Computational redesign of a minibinder against a Pseudomonas response regulator domain

An exposed tyrosine in a loop is the most distinctive feature of this site: a broad aromatic ring that offers both a flat greasy face and a polar hydroxyl. It belongs to a response regulatory domain-containing protein from Pseudomonas, and the sequence used may be one domain of it. Domains of this family act as receivers in bacterial two-component signalling.

Target sequence: MDVHDAETSQRYPPIALVAEDEVMLRELMIDVLQNEGFEVAAFGTADEALNFLEGKALLVSVVVSNVRMPGHINGIDLAHIVSKRWPFLPIVLMSGYTGLEIQLPKDVPFLRKPWTIDQLATAVKEMRR

Starting binder, a minibinder of 63 residues: PNLSFVVDPEKDEKGNEVERVTIKVKKDGKPYSGTFIVDKDGKVIPKDADPEAIEQFKRIFLN

The two are predicted to dock like this:
């Protein structure tokens, strides 16, 4: 019985989707989130993160995105798109020391850089679906 | 990882809240480090920082 049901009841590992343009920080985020049990899909732009969602949103448990990144859309744009198209998919925005807080959408959780490893891990685990 | 950092809250000489951020960066196999004081307005004062660490701090933490 269990062998025959494995194909229909298999759960995929949760995916944490990361959009962060700075390579070293992105690599650190991958390491931290993998240690927490996520598969990590990490990109340097919100455009690439959105493209991943177009094909694989049902596999994604949480999105973590920097606000400012190169590309056609930024992290705030991504948060609006996710809230409309995938309303049950949680998103956390990150921003650095510059004064970007006044532009943040209401009700979107925010993680100020620099964050500790525990702060990142806790934010993602508490938000995930 | 090629990046590690520690954040310590502290007060400046006027009693204002600031953060002391110490970073270590490895680039092309070479280590760089720096300590930075950051006030609540995002003003950054390097204290003992390699030039490469200053550049990386700006890229990582100001945006």
């Amino acid at each position: 019985m269990d062998v025959h049901d494995a194909e229909t009841s298999q759960r995929y590992p949760p995916i944490a989707l990361v959009a962060e343009d700075e390579v070293m920080l992105r690599e650190l985020m991958i390491d931290v989130l993998q240690n927490e049990g996520f598969e990590v899909a990490a990109f340097g732009t919100a455009d690439e993160a959105l493209n991943f969602l177009e094909g694989k949103a049902l596999l994604v448990s949480v999105v973590v995105s920097n606000v400012r990144m190169p590309g056609h859309i930024n992290g705030i744009d991504l948060a609006h798109i996710v809230s409309k198209r995938w309303p049950f998919l949680p998103i956390v925005l990150m921003s650095g020391y510059t004064g970007l807080e006044i532009q943040l959408p209401k009700d979107v959780p925010f993680l100020r850089k620099p964050w500790t490893i525990d702060q990142l891990a806790t934010a993602v685990k508490e938000m995930r679906r | 990882p090629n990046l590690s950092f520690v954040v310590d809250p502290e007060k400046d000489e006027k009693g204002n809240e600031v953060e002391r951020v110490t970073i270590k960066v490895k680039k092309d196999g070479k280590p760089y480090s720096g300590t930075f004081i950051v006030d609540k307005d995002g003003k950054v004062i390097p204290k003992d920082a390699d030039p490469e660490a200053i550049e990386q701090f700006k890229r990582i933490f100001l945006n």

The structures here are computed, and so is every effect on binding, read from how a structure prediction model scores the interface; nothing was measured.

The tyrosine is Y97 of the target, flanked by G96 and T98. Beside it runs a second loop, K113, P114 and W115, and next to that a helix presents M24, L25, L28 and D31. The starting binder meets this surface with three strands, a C-terminal helix and a short tail. L3, F5 and V7 lie along its first strand, E19 and V25 on the second, V38 on the third, Q56, F57, I60 and F61 on the helix, and L62 and N63 in the tail. Each design below changes the current lead, which is at first this starting binder.

1. The first replacement is F57D, on the binder's helix, where F57 packs against the target's Y97. With D57 in place, the binder is expected to bind the target much less readily, and the current lead stays. The model does not place D57 reliably, so no new contacts can be read. The likely reason is that a small, charged side chain is a poor substitute for an aromatic ring against Y97.

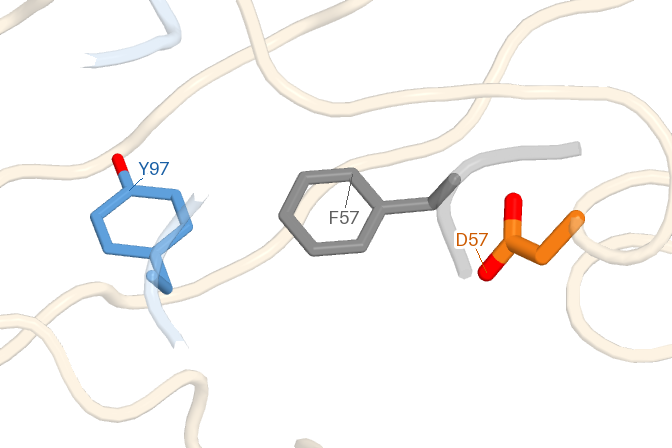
F57D laid onto the earlier design's pose, with the old side chain in gray, the new one in orange and the target's Y97 in blue. Throughout, dashed lines are the polar contacts of just the one model drawn; the text counts only contacts that most of the models share.

2. Next comes N63G, in the C-terminal tail. The backbone of N63 hydrogen-bonds with the backbone of the target's G96 and also bonds to K113. Binding to the target under N63G is predicted to be impaired, so N63 is kept. G63 retains only a marginal contact with R68, although the binder's F61 now reaches K113. Glycine has a backbone too, so the loss of a side chain does not by itself explain why those bonds vanish.

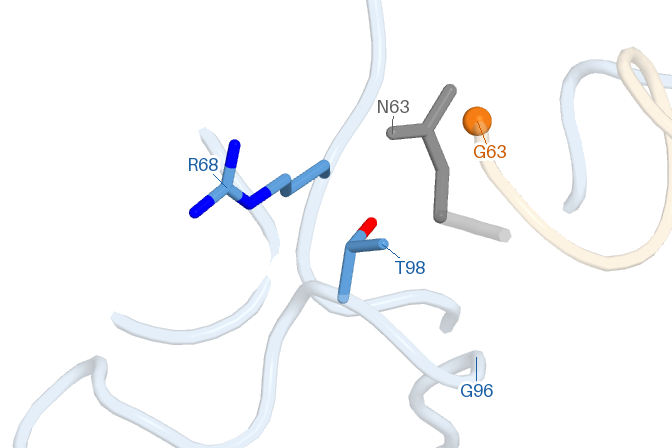
N63G in the binder's tail, with the target's R68, G96 and T98.

3. This design pairs F5L with E19A. On the first strand, F5 packs on P114 and W115 of the target; on the second, E19 hydrogen-bonds to Y97. Together, F5L and E19A are predicted to weaken binding, and neither is carried forward. Neither new side chain is placed with confidence. The pair gives up an aromatic ring and a charged, polar group at once, and the result cannot say which loss matters more.

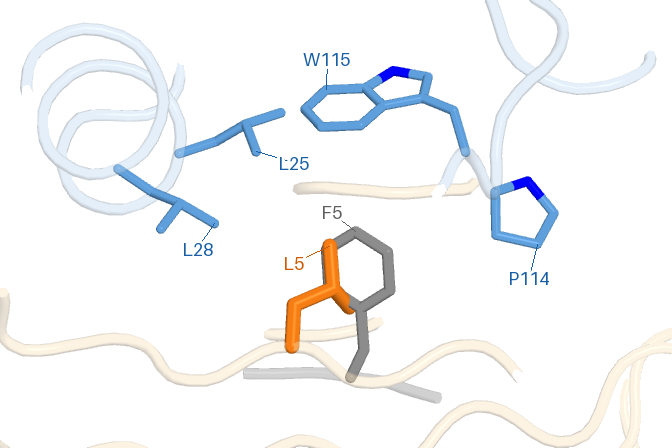
F5L on the first strand, with the target's L25, L28, P114 and W115.

4. F57I returns to the helix position that packs on Y97, this time with a greasy replacement. As far as binding the target goes, F57I is predicted to be strongly detrimental, and F57 remains. I57 has no dependable placement either. Since isoleucine is hydrophobic but not aromatic, the inference is that greasiness alone does not replace the ring here.

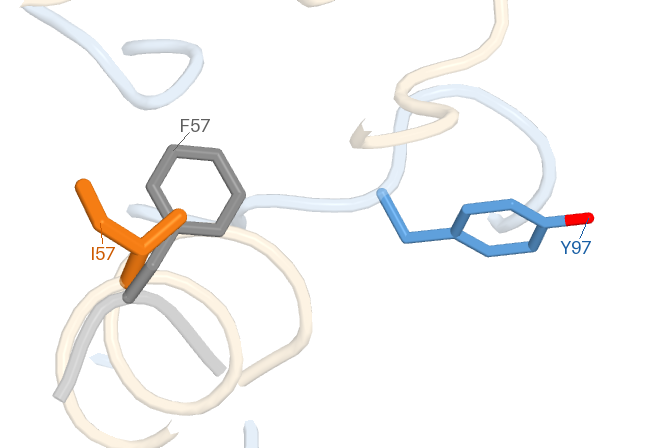
F57I on the binder's helix, with the target's Y97.

5. V7L enlarges a first-strand side chain that packs on the target's P114. The effect of V7L on predicted binding, judged against the current lead, is a reduction, so V7 stays. Yet L7 touches more of the target than V7 did, reaching W115 and T116 as well as P114. The contacts do not explain the result; the extra bulk may simply fit less well.

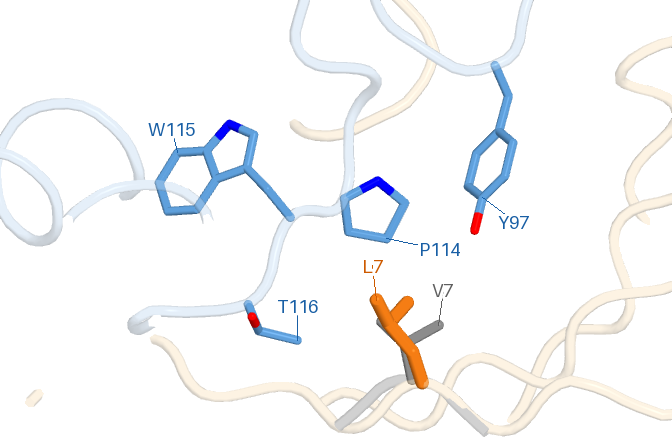
V7L on the first strand, with the target's Y97, P114, W115 and T116.

6. F5Y keeps the aromatic ring that packs on P114 and W115 and adds a hydroxyl to it. The computed annotation for F5Y is affinity-enhancing, and the design becomes the current lead. Y5 still packs on P114 and W115, now also touches L28, and its side chain hydrogen-bonds to the backbone of W115. I60 loses its backbone hydrogen bond to K113 in the process. The added polar group probably accounts for the gain, since the ring's contacts are retained.

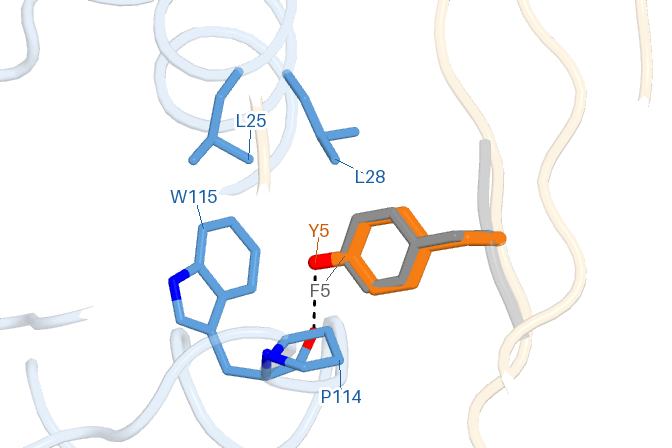
F5Y on the first strand, with the target's L25, L28, P114 and W115.

7. Y5I acts on that same residue, which in the current lead packs on L28, P114 and W115 and bonds to the backbone of W115. Carrying I5, the binder is predicted to bind the target far less readily, and Y5 is retained. The model gives I5 no trustworthy position. Isoleucine has neither ring nor hydroxyl, and the loss of both is the probable cause.

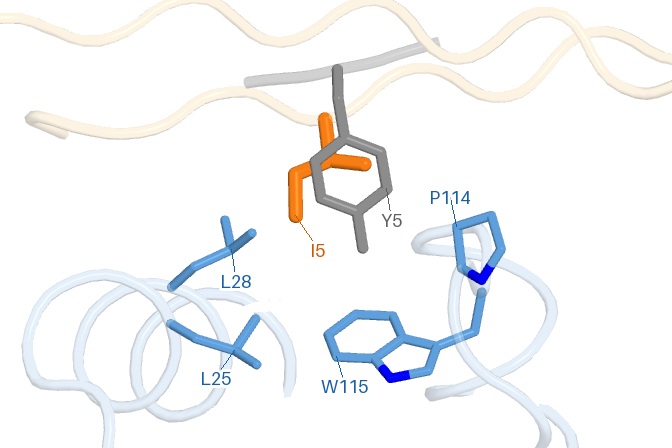
Y5I on the first strand, with the target's L25, L28, P114 and W115.

8. F61L changes a helix residue that packs on Y97 and P114 while its backbone hydrogen-bonds with the backbone of Y97. Binding to the target under F61L is predicted to be severely impaired; F61 stays. L61 keeps the backbone bond and the contact with P114 but no longer packs on Y97. That points to the aromatic ring, rather than the backbone bond, as what leucine fails to supply.

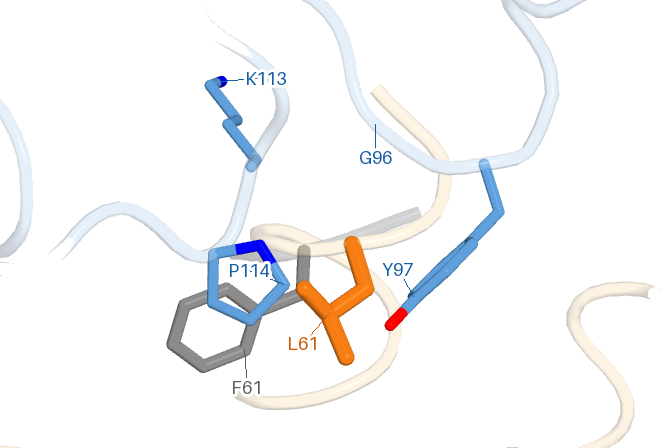
F61L near the end of the helix, with the target's G96, Y97, K113 and P114.

9. Two replacements arrive together, L3A and N63L. L3 packs on M24 and L25 of the target's helix, while N63 touches R68 and makes its backbone bonds to G96 and K113. The combination of L3A and N63L is predicted to weaken binding greatly, and the current lead is unchanged. Neither new residue is placed reliably. Alanine is much smaller than leucine and would cover less of M24 and L25, but the share owed to each replacement is unknown.

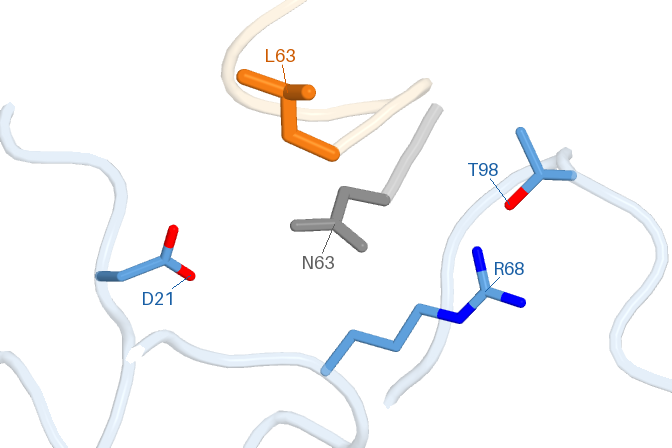
N63L laid onto the earlier design's pose, with the target's D21, R68 and T98.

10. V7K is combined with K26R. V7 packs on P114, and K26, on the second strand, makes only a slight contact with M24. As far as binding the target goes, V7K with K26R is predicted to be highly detrimental, so both are dropped. K7 packs on P114 and T116, and its side chain hydrogen-bonds to the backbone of P114; R26 grazes M24 much as K26 did. A charged group beside nonpolar P114 may cost more than the new bond returns, though the pair was not separated.

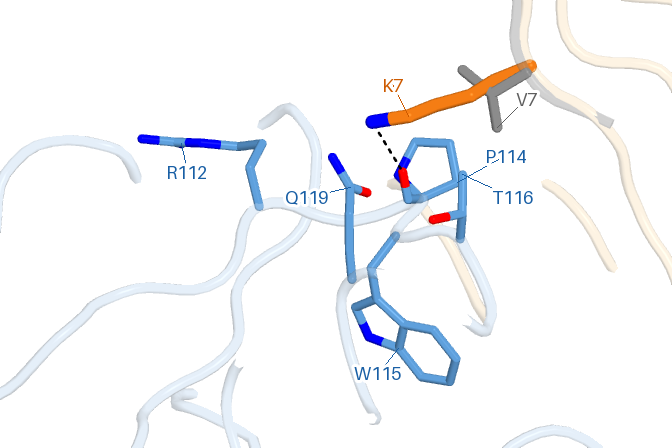
V7K on the first strand, with the target's R112, P114, W115, T116 and Q119.

11. L62P and N63Q both fall in the tail. L62 packs on Y97 and bonds to T98 through its backbone, and N63 touches R68 and bonds to G96 and K113 through its own. The effect of L62P and N63Q on predicted binding, judged against the current lead, is a large reduction, and the old tail is kept. The binder settles in a different pose, in which neither P62 nor Q63 holds a steady contact with the target. With the whole pose altered, the two replacements cannot be told apart.

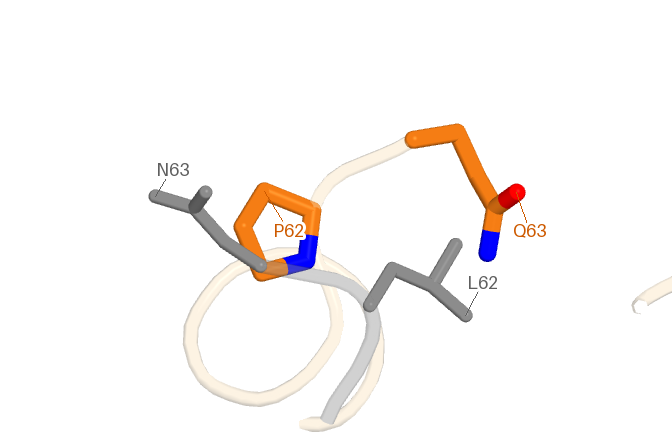
L62P and N63Q in the new pose, with the old binder laid onto it and no target residue close enough to be drawn.

12. Y5M tests a long, flexible, nonpolar side chain where Y5 packs on L28, P114 and W115 and bonds to the backbone of W115. The computed annotation for Y5M is strongly affinity-reducing, and Y5 is kept. M5 is not confidently positioned. Methionine has length but no ring or hydroxyl, which again is the likeliest shortfall.

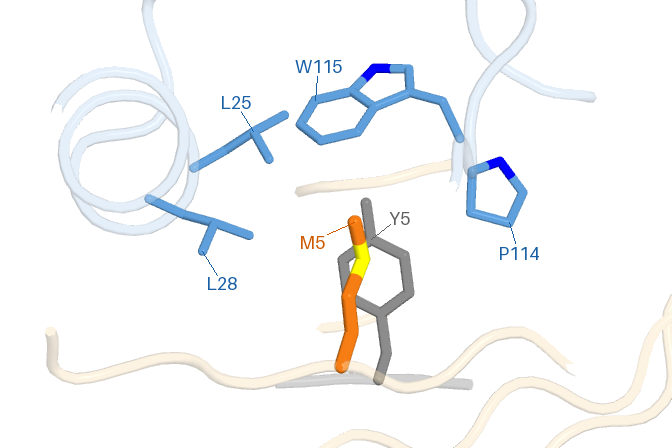
Y5M on the first strand, with the target's L25, L28, P114 and W115.

13. I60M sits on the helix, where I60 packs on E22 and L25. With M60, the binder is predicted to bind the target more readily, and this design becomes the current lead. M60 keeps both contacts, and its backbone hydrogen-bonds to K113. Nearby, the binder's Q56 gains a hydrogen bond to E22, and F61 now packs on K113. Because the side chain touches the same two residues as before, the benefit may come largely from these surrounding changes.

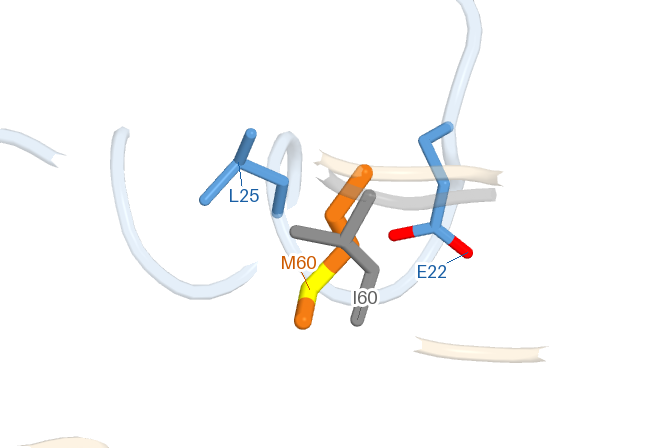
I60M on the helix, with the target's E22 and L25.

14. E19D and V25K both fall on the second strand. E19 hydrogen-bonds to Y97, and V25 packs on M24. Binding to the target under E19D and V25K is predicted to be severely impaired, so neither is adopted. D19 still bonds to Y97 and K25 still packs on M24, but L3 loses its contact with L25. The contacts account for little of so large a drop. Aspartate's shorter side chain and lysine's charge beside M24 are both possible causes.

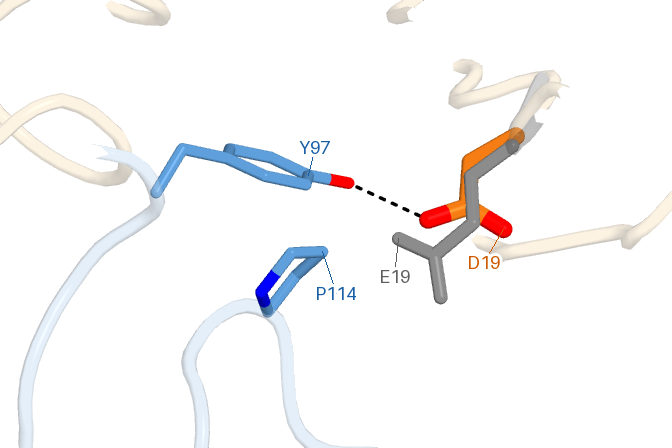
E19D on the second strand, with the target's Y97 and P114.

15. Y5S is paired with K26E. Y5 packs on L28 and P114 and bonds to the backbone of W115, whereas K26 only grazes M24. Y5S and K26E together are predicted to weaken binding substantially, and the current lead stands. Neither S5 nor E26 has a dependable placement. Serine keeps a hydroxyl but is far smaller than tyrosine and has no ring, a plausible cause, although K26E may contribute.

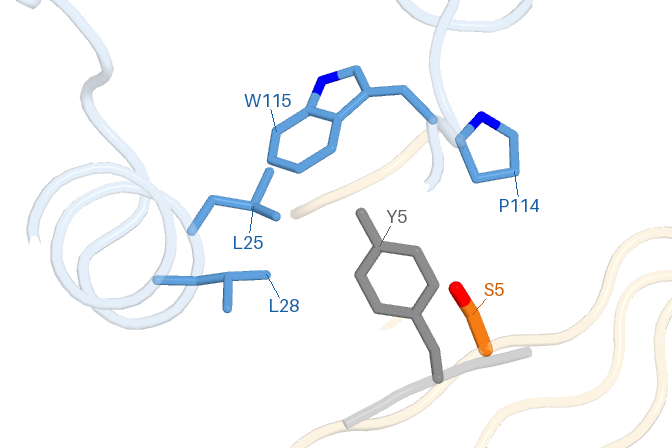
Y5S on the first strand, with the target's L25, L28, P114 and W115.

16. P1R and V25Y come together. P1, in the N-terminal loop, has no steady contact with the target, and V25 packs on M24. As far as binding the target goes, the pair is predicted to be beneficial, and the design becomes the current lead. R1 packs on D31 and forms a salt bridge with it, while Y25 still packs on M24. E19 now packs on Y97 and the backbone of N63 bonds to K113, but F57 no longer touches Y97. The opposite charges of R1 and D31 offer a sensible reason, though V25Y may share the credit.

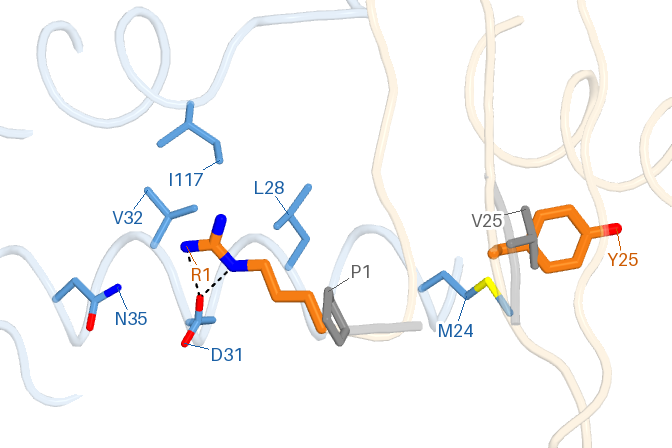
P1R and V25Y, with the target's M24, L28, D31, V32, N35 and I117.

17. E19F replaces a residue that, in the current lead, hydrogen-bonds to Y97, packs on it and forms a salt bridge with R112. The effect of E19F on predicted binding, judged against the current lead, is a large reduction, and E19 is retained. F19 only skims Y97, and F61 loses its packing on both L25 and Y97. Phenylalanine carries no charge to pair with R112, which probably outweighs any benefit of a ring beside Y97.

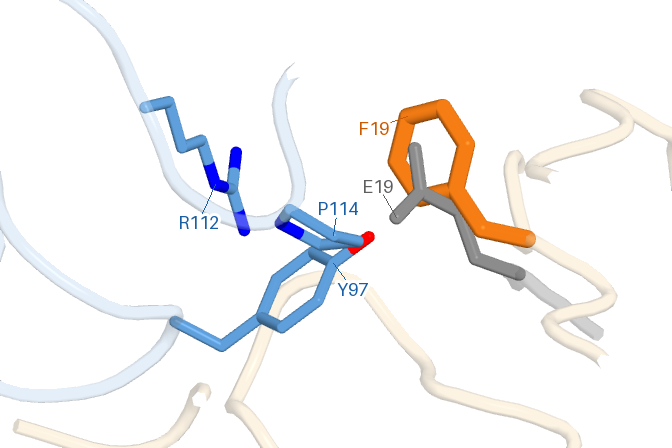
E19F on the second strand, with the target's Y97, R112 and P114.

18. R1L is joined by K26E. R1 packs on D31 and forms a salt bridge with it; K26 makes a faint contact with M24. The computed annotation for R1L with K26E is affinity-reducing, and neither is carried forward. L1 touches E27, L28 and D31, while E26 has no lasting contact. E19 also stops packing on Y97, and F61 on L25. Leucine cannot replace the salt bridge, which fits the result, but K26E clouds the reading.

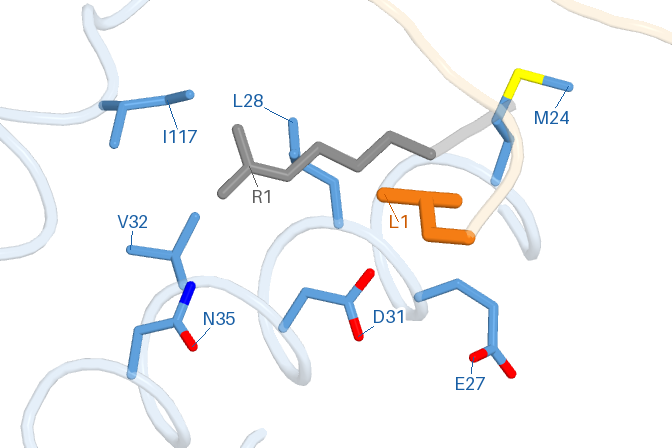
R1L in the N-terminal loop, with the target's M24, E27, L28, D31, V32, N35 and I117.

19. V38L enlarges a third-strand side chain that packs on Y97. With L38, the binder is predicted to bind the target about as before, and the current lead is left as it was. L38 packs on Y97 and adds P114. In exchange, Y5 loses its contact with P114, and F61 loses both its packing on L25 and its backbone bond with Y97. The gain and the losses may roughly cancel.

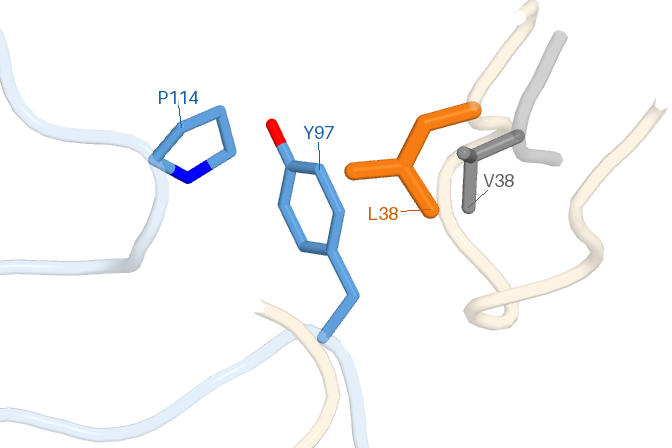
V38L on the third strand, with the target's Y97 and P114.

The best design overall is therefore the one that took up P1R and V25Y, on top of F5Y and I60M. It is predicted to bind far better than the starting binder, through an interface the model places with confidence.

Final binder: RNLSYVVDPEKDEKGNEVERVTIKYKKDGKPYSGTFIVDKDGKVIPKDADPEAIEQFKRMFLN

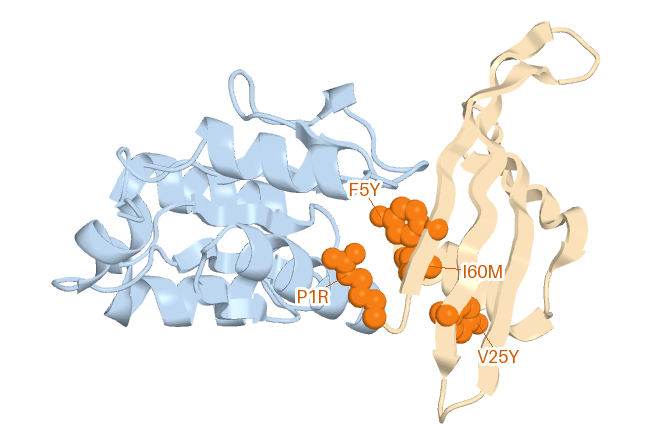
The whole final complex, with the target in pale blue, the binder in pale orange and the side chains that differ from the start shown as orange spheres.

What does this target want from a binder? The predictions favor aromatic side chains around Y97 and the P114–W115 loop. Position 5 is the clearest case: tyrosine, with its ring and hydroxyl, outdoes phenylalanine, while isoleucine and methionine each fail alone. F61 should also stay aromatic, since leucine loses Y97. F57 tolerated neither aspartate nor isoleucine, though both were tried before its contact with Y97 disappeared from the lead.

Charge pays where the target offers a partner. E19 answers R112 and Y97, and phenylalanine there is predicted to be costly; alanine and aspartate also did poorly, but only in company. Arginine at position 1 suits D31, with the caution that it was never tested alone.

Against the helix, methionine at position 60 is favored over isoleucine. L3 and Y25 both cover M24, but neither was isolated. V7 is best left as a modest nonpolar residue: leucine did worse alone, and lysine much worse alongside K26R. Position 38 accepts valine or leucine equally.

In the tail, L62 and N63 bond to the target through their backbones. Glycine at 63 is unfavorable, and the other tail changes failed only in combination, so leaving both residues alone is the cautious choice. Above all, the predictions advise against trading the key rings for smaller or merely greasy side chains, and against counting contacts as proof of a better fit: V7L gained some and still fell behind.